Nanobody design against a putative homing endonuclease

Target, a putative homing endonuclease from a viral metagenome: MEDNDFNSWLAGFWEGEGCISKRKNGTGYVVRISQSLCPGRNVEEMMKKIKNIFGGNITEMKYEKYKTSLLWSIGNRRDVLKFIDTIYLYCQFRNKQLAEALIHYKKYSKYNVYPKRKKEKKIICKDMSNVWEYIRQLIYA

Starting nanobody, numbered sequentially along the chain: QVQLQESGGGLVQAGGSLRLSCAASGSISNVLAAGWYRQAPGKQREFVAISFGSYTYYAGSVKGRFTISRDNAKNTVYLQMNSLEPEDTAVYYCNVDKSLREYWGQGTQVTVSA

Folding the sequences together gives this model.
Amino acid sequence: MEDNDFNSWLAGFWEGEGCISKRKNGTGYVVRISQSLCPGRNVEEMMKKIKNIFGGNITEMKYEKYKTSLLWSIGNRRDVLKFIDTIYLYCQFRNKQLAEALIHYKKYSKYNVYPKRKKEKKIICKDMSNVWEYIRQLIYA
Amino acid sequence: QVQLQESGGGLVQAGGSLRLSCAASGSISNVLAAGWYRQAPGKQREFVAISFGSYTYYAGSVKGRFTISRDNAKNTVYLQMNSLEPEDTAVYYCNVDKSLREYWGQGTQVTVSA
């Protein structure tokens, strides 16, 4: 399988199921992909493949009234930039969000001092009808 | 491997214009980002402008006066600098990101006299 085929597929998958968001403390960006566990899909295997390539964490998200979902995320400078570099040329709808993250890291490189940051908290989905909306509210609020 | 060489710097009076060029030894059509930074004596190197895909961004102090562009056929990145002020005096550096590797030019001096 050619890497271009996987990267093109990943770009589409991320554009549909994922996000990239600035941390509330302003120190960087987090890339996420979330997918519900469903019969007939190899969601766990897919998430493990993404983690093997880009690193990061896979978190199981369980809600009382909803199907279990897996959340893959990366948040350090190196991993986020690798992800952007891999998928950017294949993305069609969310290129601006990727560009904003890259520009942030270029602006706050070794030539600018980052604000002193607090420890990053893991995102915990408590009670929401839309996992991505809840995550966005926690990051942005 | 990419090697970068800046040119077009020099001495200019306030209000004048200069065009900086950054010639690359390899193709830049597939680079992720190309940009310009500057460093005045005794100060940290600071961001000036960046080109990323179809997007451009500028430092607030130069927005509206400076324009970054690329010519992929010539493997060259440009910085058009208009309405120059003495505060723009610095060594200007070209920067290219390719395959998660940063490449820097040697710098070109721009001096703006009052």

All structures and binding effects described here were computed, not measured.

1. The predicted outcome of F52->W + Y57->Q + L100->A, in the binder's CDR2 and CDR3, was a loss of binding. Neither the starting design nor the variant could be placed reliably on the target, so contacts could not explain the loss. The starting design was retained.

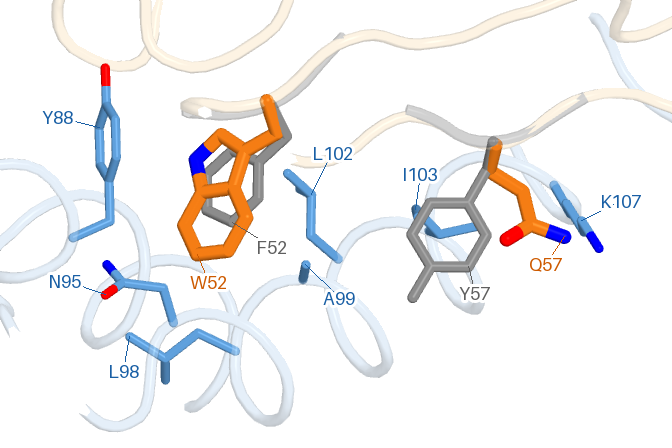
F52->W + Y57->Q near target Y88, L102 and I103, with old side chains gray, new ones orange and target residues blue. These views use one predicted model apiece and draw its polar contacts as dashes; the text counts only contacts that most of the models share.

2. Introduced into the binder, Y55->R + E102->D compromised the predicted affinity. The replacements added a positive charge to CDR2 and shortened an acidic side chain in CDR3. The binding mode remained uncertain, leaving no structural explanation, and neither was kept.

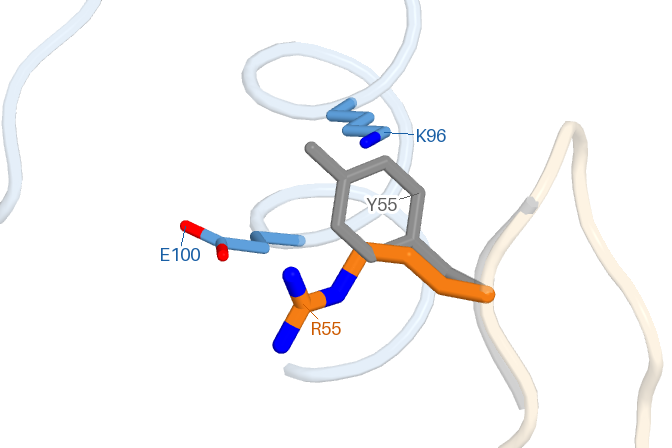
Y55->R near target K96 and E100, with the old binder overlaid on the new pose.

3. The N95->I + S99->Y variant's affinity was estimated to be lower than that of the starting design. Making these two CDR3 side chains more hydrophobic produced no well-defined complex to interpret, and both replacements were dropped.

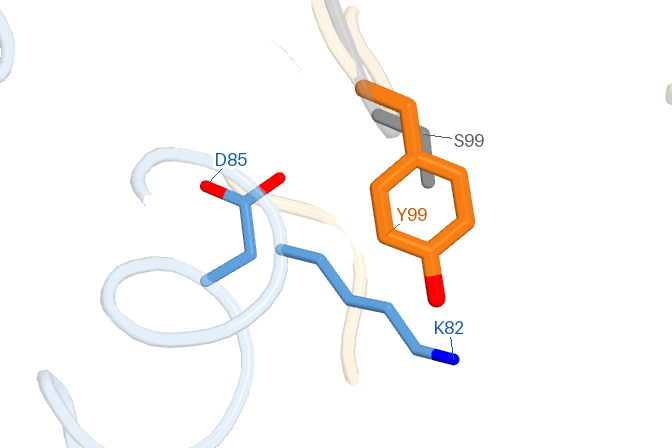
S99->Y near target K82 and D85, with the old binder overlaid on the new pose.

4. Computationally, the binder carrying R101->M + E102->F bound far more favorably than the starting design and became the best design so far. A credible binding mode emerged, with CDR3 residue F102 resting against target R77, L81, Y105, K106 and S109, while binder M101 made no consistent contact. An aromatic ring probably suited this patch of leucine, tyrosine and long basic side chains better than glutamate did, although neither replacement was tested alone.

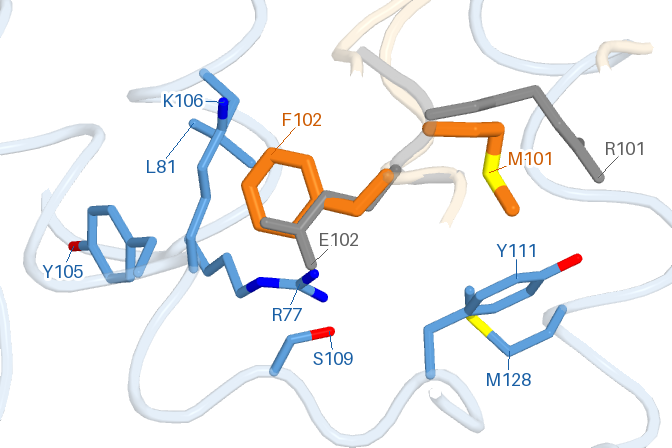
R101->M + E102->F with target R77, L81, Y105, K106 and S109.

5. Judged against the best design so far, the L32->M + Y55->I variant's predicted hold on the target was firmer, and both replacements were carried forward. In CDR1, M32 lay against target I84, D85, Y88 and L102, as leucine had. In CDR2, I55 kept the tyrosine's contact with target N95, while binder F102 lost target R77. Flexible methionine may have fitted the helical surface more closely, but the contacts did not explain the gain.

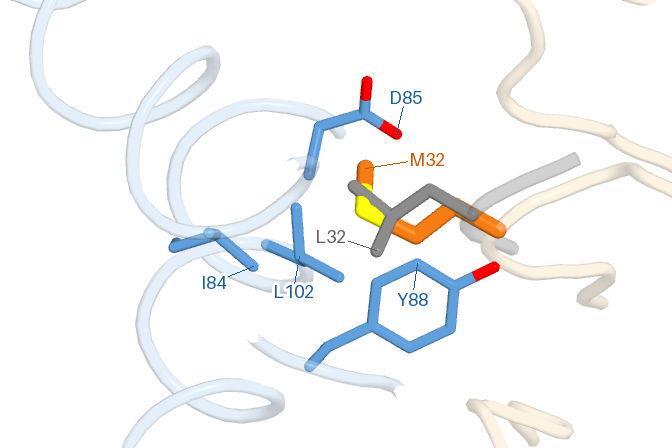
L32->M beside target I84, D85, Y88 and L102.

6. For the G35->Q + I50->M + F52->M variant, the modelled interface bound far worse, and the variant was discarded. Binder F52 had nestled among target I84, Y88, N95, L98, A99 and L102, I50 had met target I103, and G35 had grazed target K106. Afterwards, no dependable pose remained. Removing the well-surrounded CDR2 ring or crowding CDR1 with glutamine could each have been responsible.

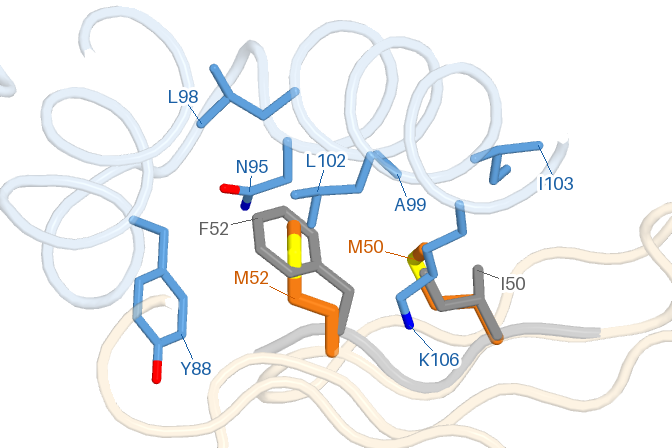
I50->M + F52->M overlaid on the earlier pose, near target Y88, L98, L102 and I103.

7. The computed outcome of D97->G + Y103->W was a large loss of binding, so neither was kept. In CDR3, D97 had formed a salt bridge with target K106, and Y103 had only brushed target N112. The variant had no reliable placement. Glycine removed the charge and may have loosened the loop, though the bulkier tryptophan could also have contributed.

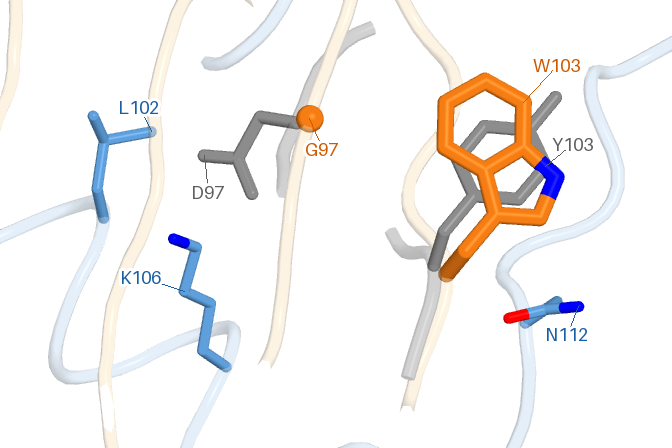
D97->G + Y103->W overlaid on the earlier pose, near target L102, K106 and N112.

8. Introduced into the binder, M32->L + F102->D severely compromised the predicted affinity and was rejected. The pose became uncertain, including the contacts of binder F102 with target L81, Y105, K106, S109 and V113. Leucine at binder position 32 had already supported a defined complex with the same neighbors as methionine, so exchanging the ring for a small acid was the likelier cause.

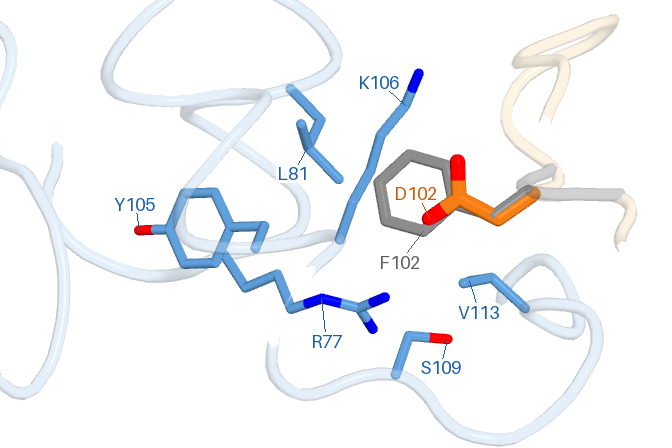
F102->D overlaid on the earlier pose, near target L81, Y105, K106 and S109.

9. The A33->S + S99->N variant's affinity was estimated to be higher than that of the best design so far, which it replaced. In CDR1, A33 had lightly touched target L102 and K106, whereas S33 formed a hydrogen bond to K106. In CDR3, N99 gained a marginal contact with target Y140, and F102 regained target R77. A small hydroxyl group beside the lysine plausibly helped, but its effect was not isolated.

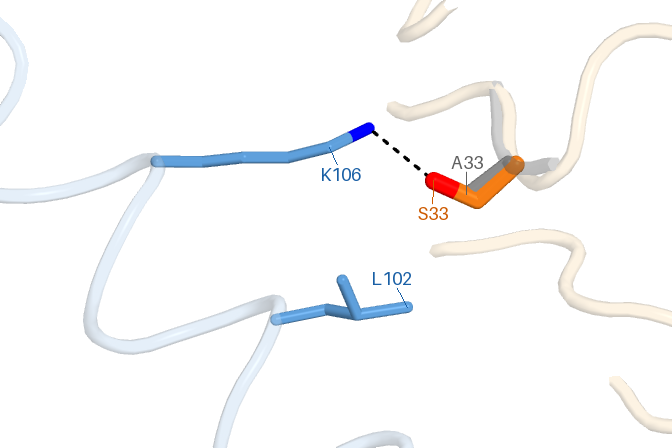
A33->S beside target L102 and K106.

10. Computationally, the binder carrying N99->D + M101->Y + F102->W bound unfavorably compared with the best design so far and was set aside. Binder W102 lost target R77 but reached N112 and V113 and hydrogen-bonded to the Y111 backbone. Binder Y101 skimmed target V113 and Y114, D99 had no stable partner, and D97 stopped packing against target K106. The added contacts apparently did not offset what these CDR3 replacements disturbed.

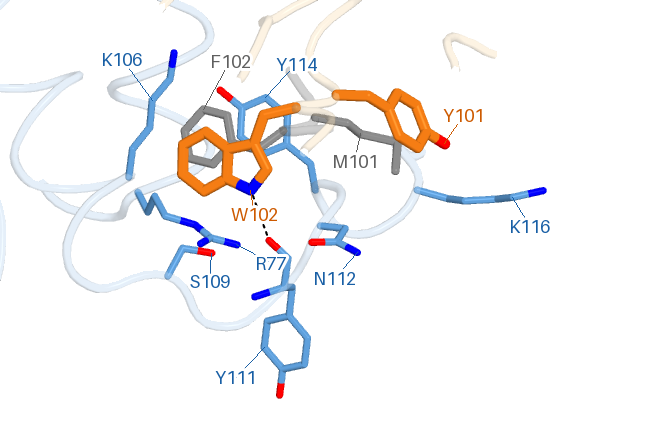
M101->Y + F102->W with target R77, K106, Y111, N112 and Y114.

11. Judged against the best design so far, the V31->N + L100->W variant's modelled hold was looser, and it was not adopted. CDR1 position 31 only grazed target Y88 with either side chain. In CDR3, L100 had lain against target R78, L81, K82 and D85; tryptophan added a hydrogen bond to D85 but lost L81. The nonpolar contact between the leucines may have been worth more than the new bond.

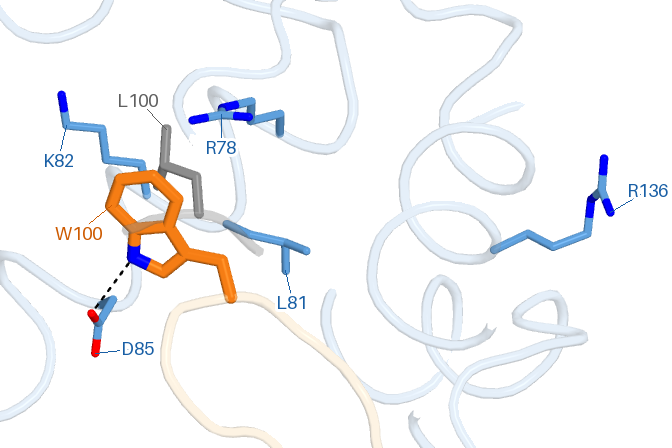
L100->W beside target R78, L81, K82 and D85.

12. For the Y57->N + L100->I + M101->L variant, the interface was predicted to bind far worse, and nothing was carried forward. Binder I100 retained only target K82, suggesting that a β-branched side chain fitted this helix poorly. Binder N57 kept target I103, lost K96 and hydrogen-bonded to K107, while position 101 still lacked a steady partner. The pose moved, breaking the bond from binder S33 to target K106 and switching framework Y37's hydrogen bond from the backbone of target I103 to that of K106.

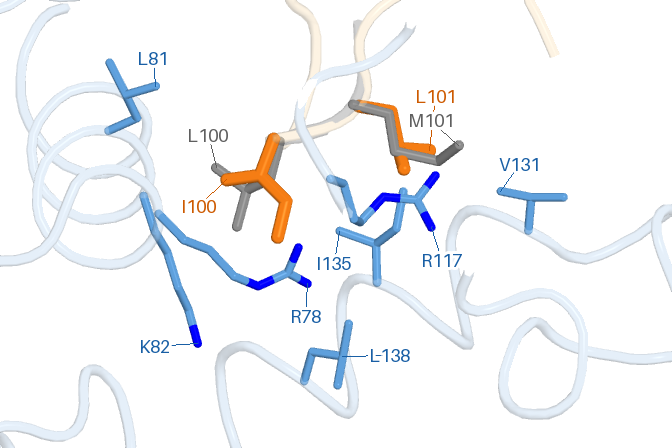
L100->I + M101->L with target R78, L81 and K82.

13. The predicted outcome of N99->R + F102->D was a loss of binding, leaving the best design so far unchanged. Binder D102 formed a salt bridge with target K106 but gave up the ring's broad packing, and R99 scarcely reached target D85. The binder shifted, and its S33 again lost the bond to target K106. As in variant 8, an acid seemed a poor substitute for phenylalanine, even beside basic residues.

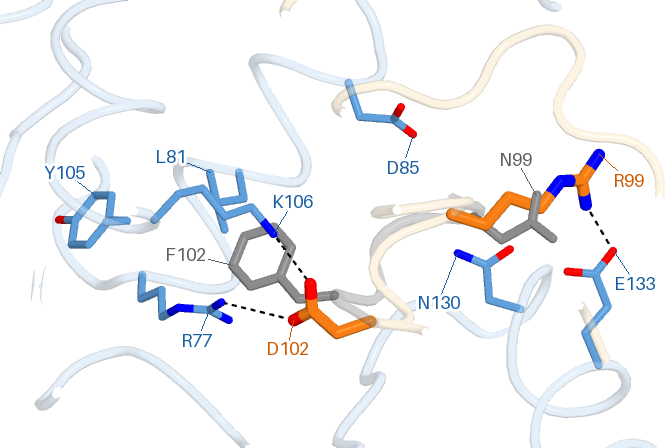
N99->R + F102->D with target R77, L81, D85, Y105 and K106.

14. Introduced into the binder, G35->N + D97->G + L100->H gave a much weaker computed affinity and was dropped. Binder N35 gained packing and a hydrogen bond with target K106, but G97 hardly touched that lysine. Binder H100 hydrogen-bonded to target D85 while losing R78 and L81. The pose changed, and framework R45 lost its bond to the target S109 backbone. New polar contacts again appeared not to repay lost packing.

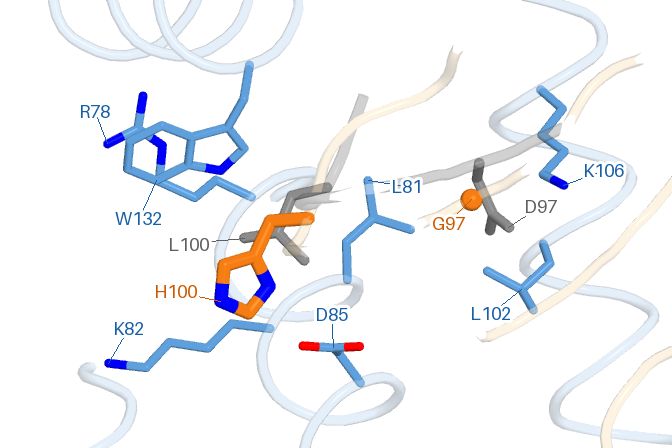
D97->G + L100->H with target R78, L81, K82, D85 and K106.

15. The G35->A + Y57->V + Y103->L variant's affinity was estimated to be higher than that of the best design so far, and all three replacements were kept. Binder A35 packed against target K106, which glycine had only grazed. Binder V57 held target I103 but released K96, and L103 brushed target N112. As the pose adjusted, binder I50 reached target K106 and I55 reached target K96, while D97 lost its packing on K106. Compact nonpolar side chains may together have allowed a closer fit against this helix.

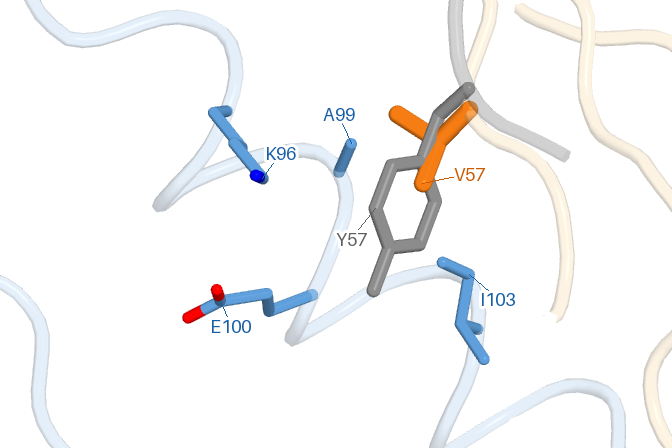
Y57->V beside target K96, A99, E100 and I103.

16. Computationally, the binder carrying S27->D + N95->R bound far less favorably than the best design so far and was rejected. Binder N95, in CDR3, had packed against and hydrogen-bonded to target K106, whereas S27, in CDR1, had no lasting contact. The variant could not be positioned with confidence. A bulky, positive arginine beside the lysine was the more plausible cause.

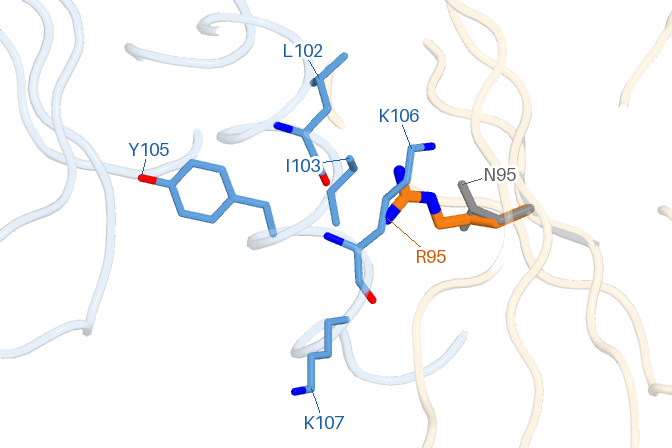
Binder N95->R overlaid on the earlier pose, near target Y105, K106 and K107.

The best design overall was variant 15, with a confidently modelled interface and far better predicted binding than the start. It carried L32->M + A33->S + G35->A + Y55->I + Y57->V + S99->N + R101->M + E102->F + Y103->L.

Final sequence: QVQLQESGGGLVQAGGSLRLSCAASGSISNVMSAAWYRQAPGKQREFVAISFGSITVYAGSVKGRFTISRDNAKNTVYLQMNSLEPEDTAVYYCNVDKNLMFLWGQGTQVTVSA

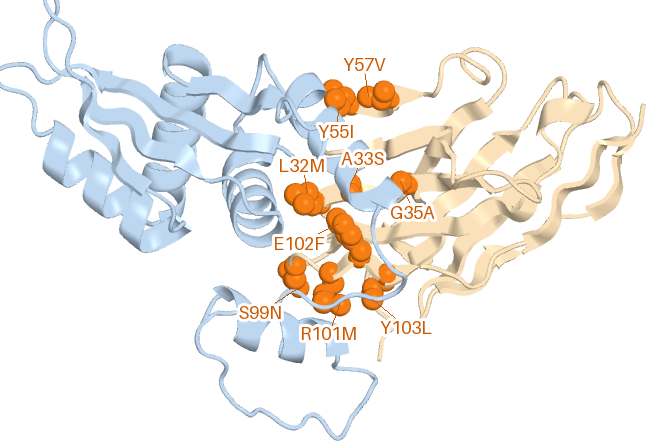
The final complex, with the target pale blue, the binder pale orange and side chains that differ from the start as orange spheres.

The predictions favored a binder that surrounded target K106 with compact partners: S33 and N95 for hydrogen bonds, A35 and I50 for packing. Framework Y37, R45, F47 and W104 added contacts along that helix and the following loop. Elsewhere, they favored hydrophobic side chains: binder M32 and F52 against target I84, Y88 and L102, V57 against target I103, I55 against target N95 and K96, L100 against target L81 and K82, and F102 against target L81 and Y105.

Because replacements always came in groups, these preferences remained inferences. Predicted binding fell in variants that put an acid or tryptophan in place of binder F102, replaced F52 or L100, or introduced an amide at 35, arginine at 95 or glycine at 97. Overall, the predictions favored preserving close nonpolar packing over trading it for an extra hydrogen bond or salt bridge.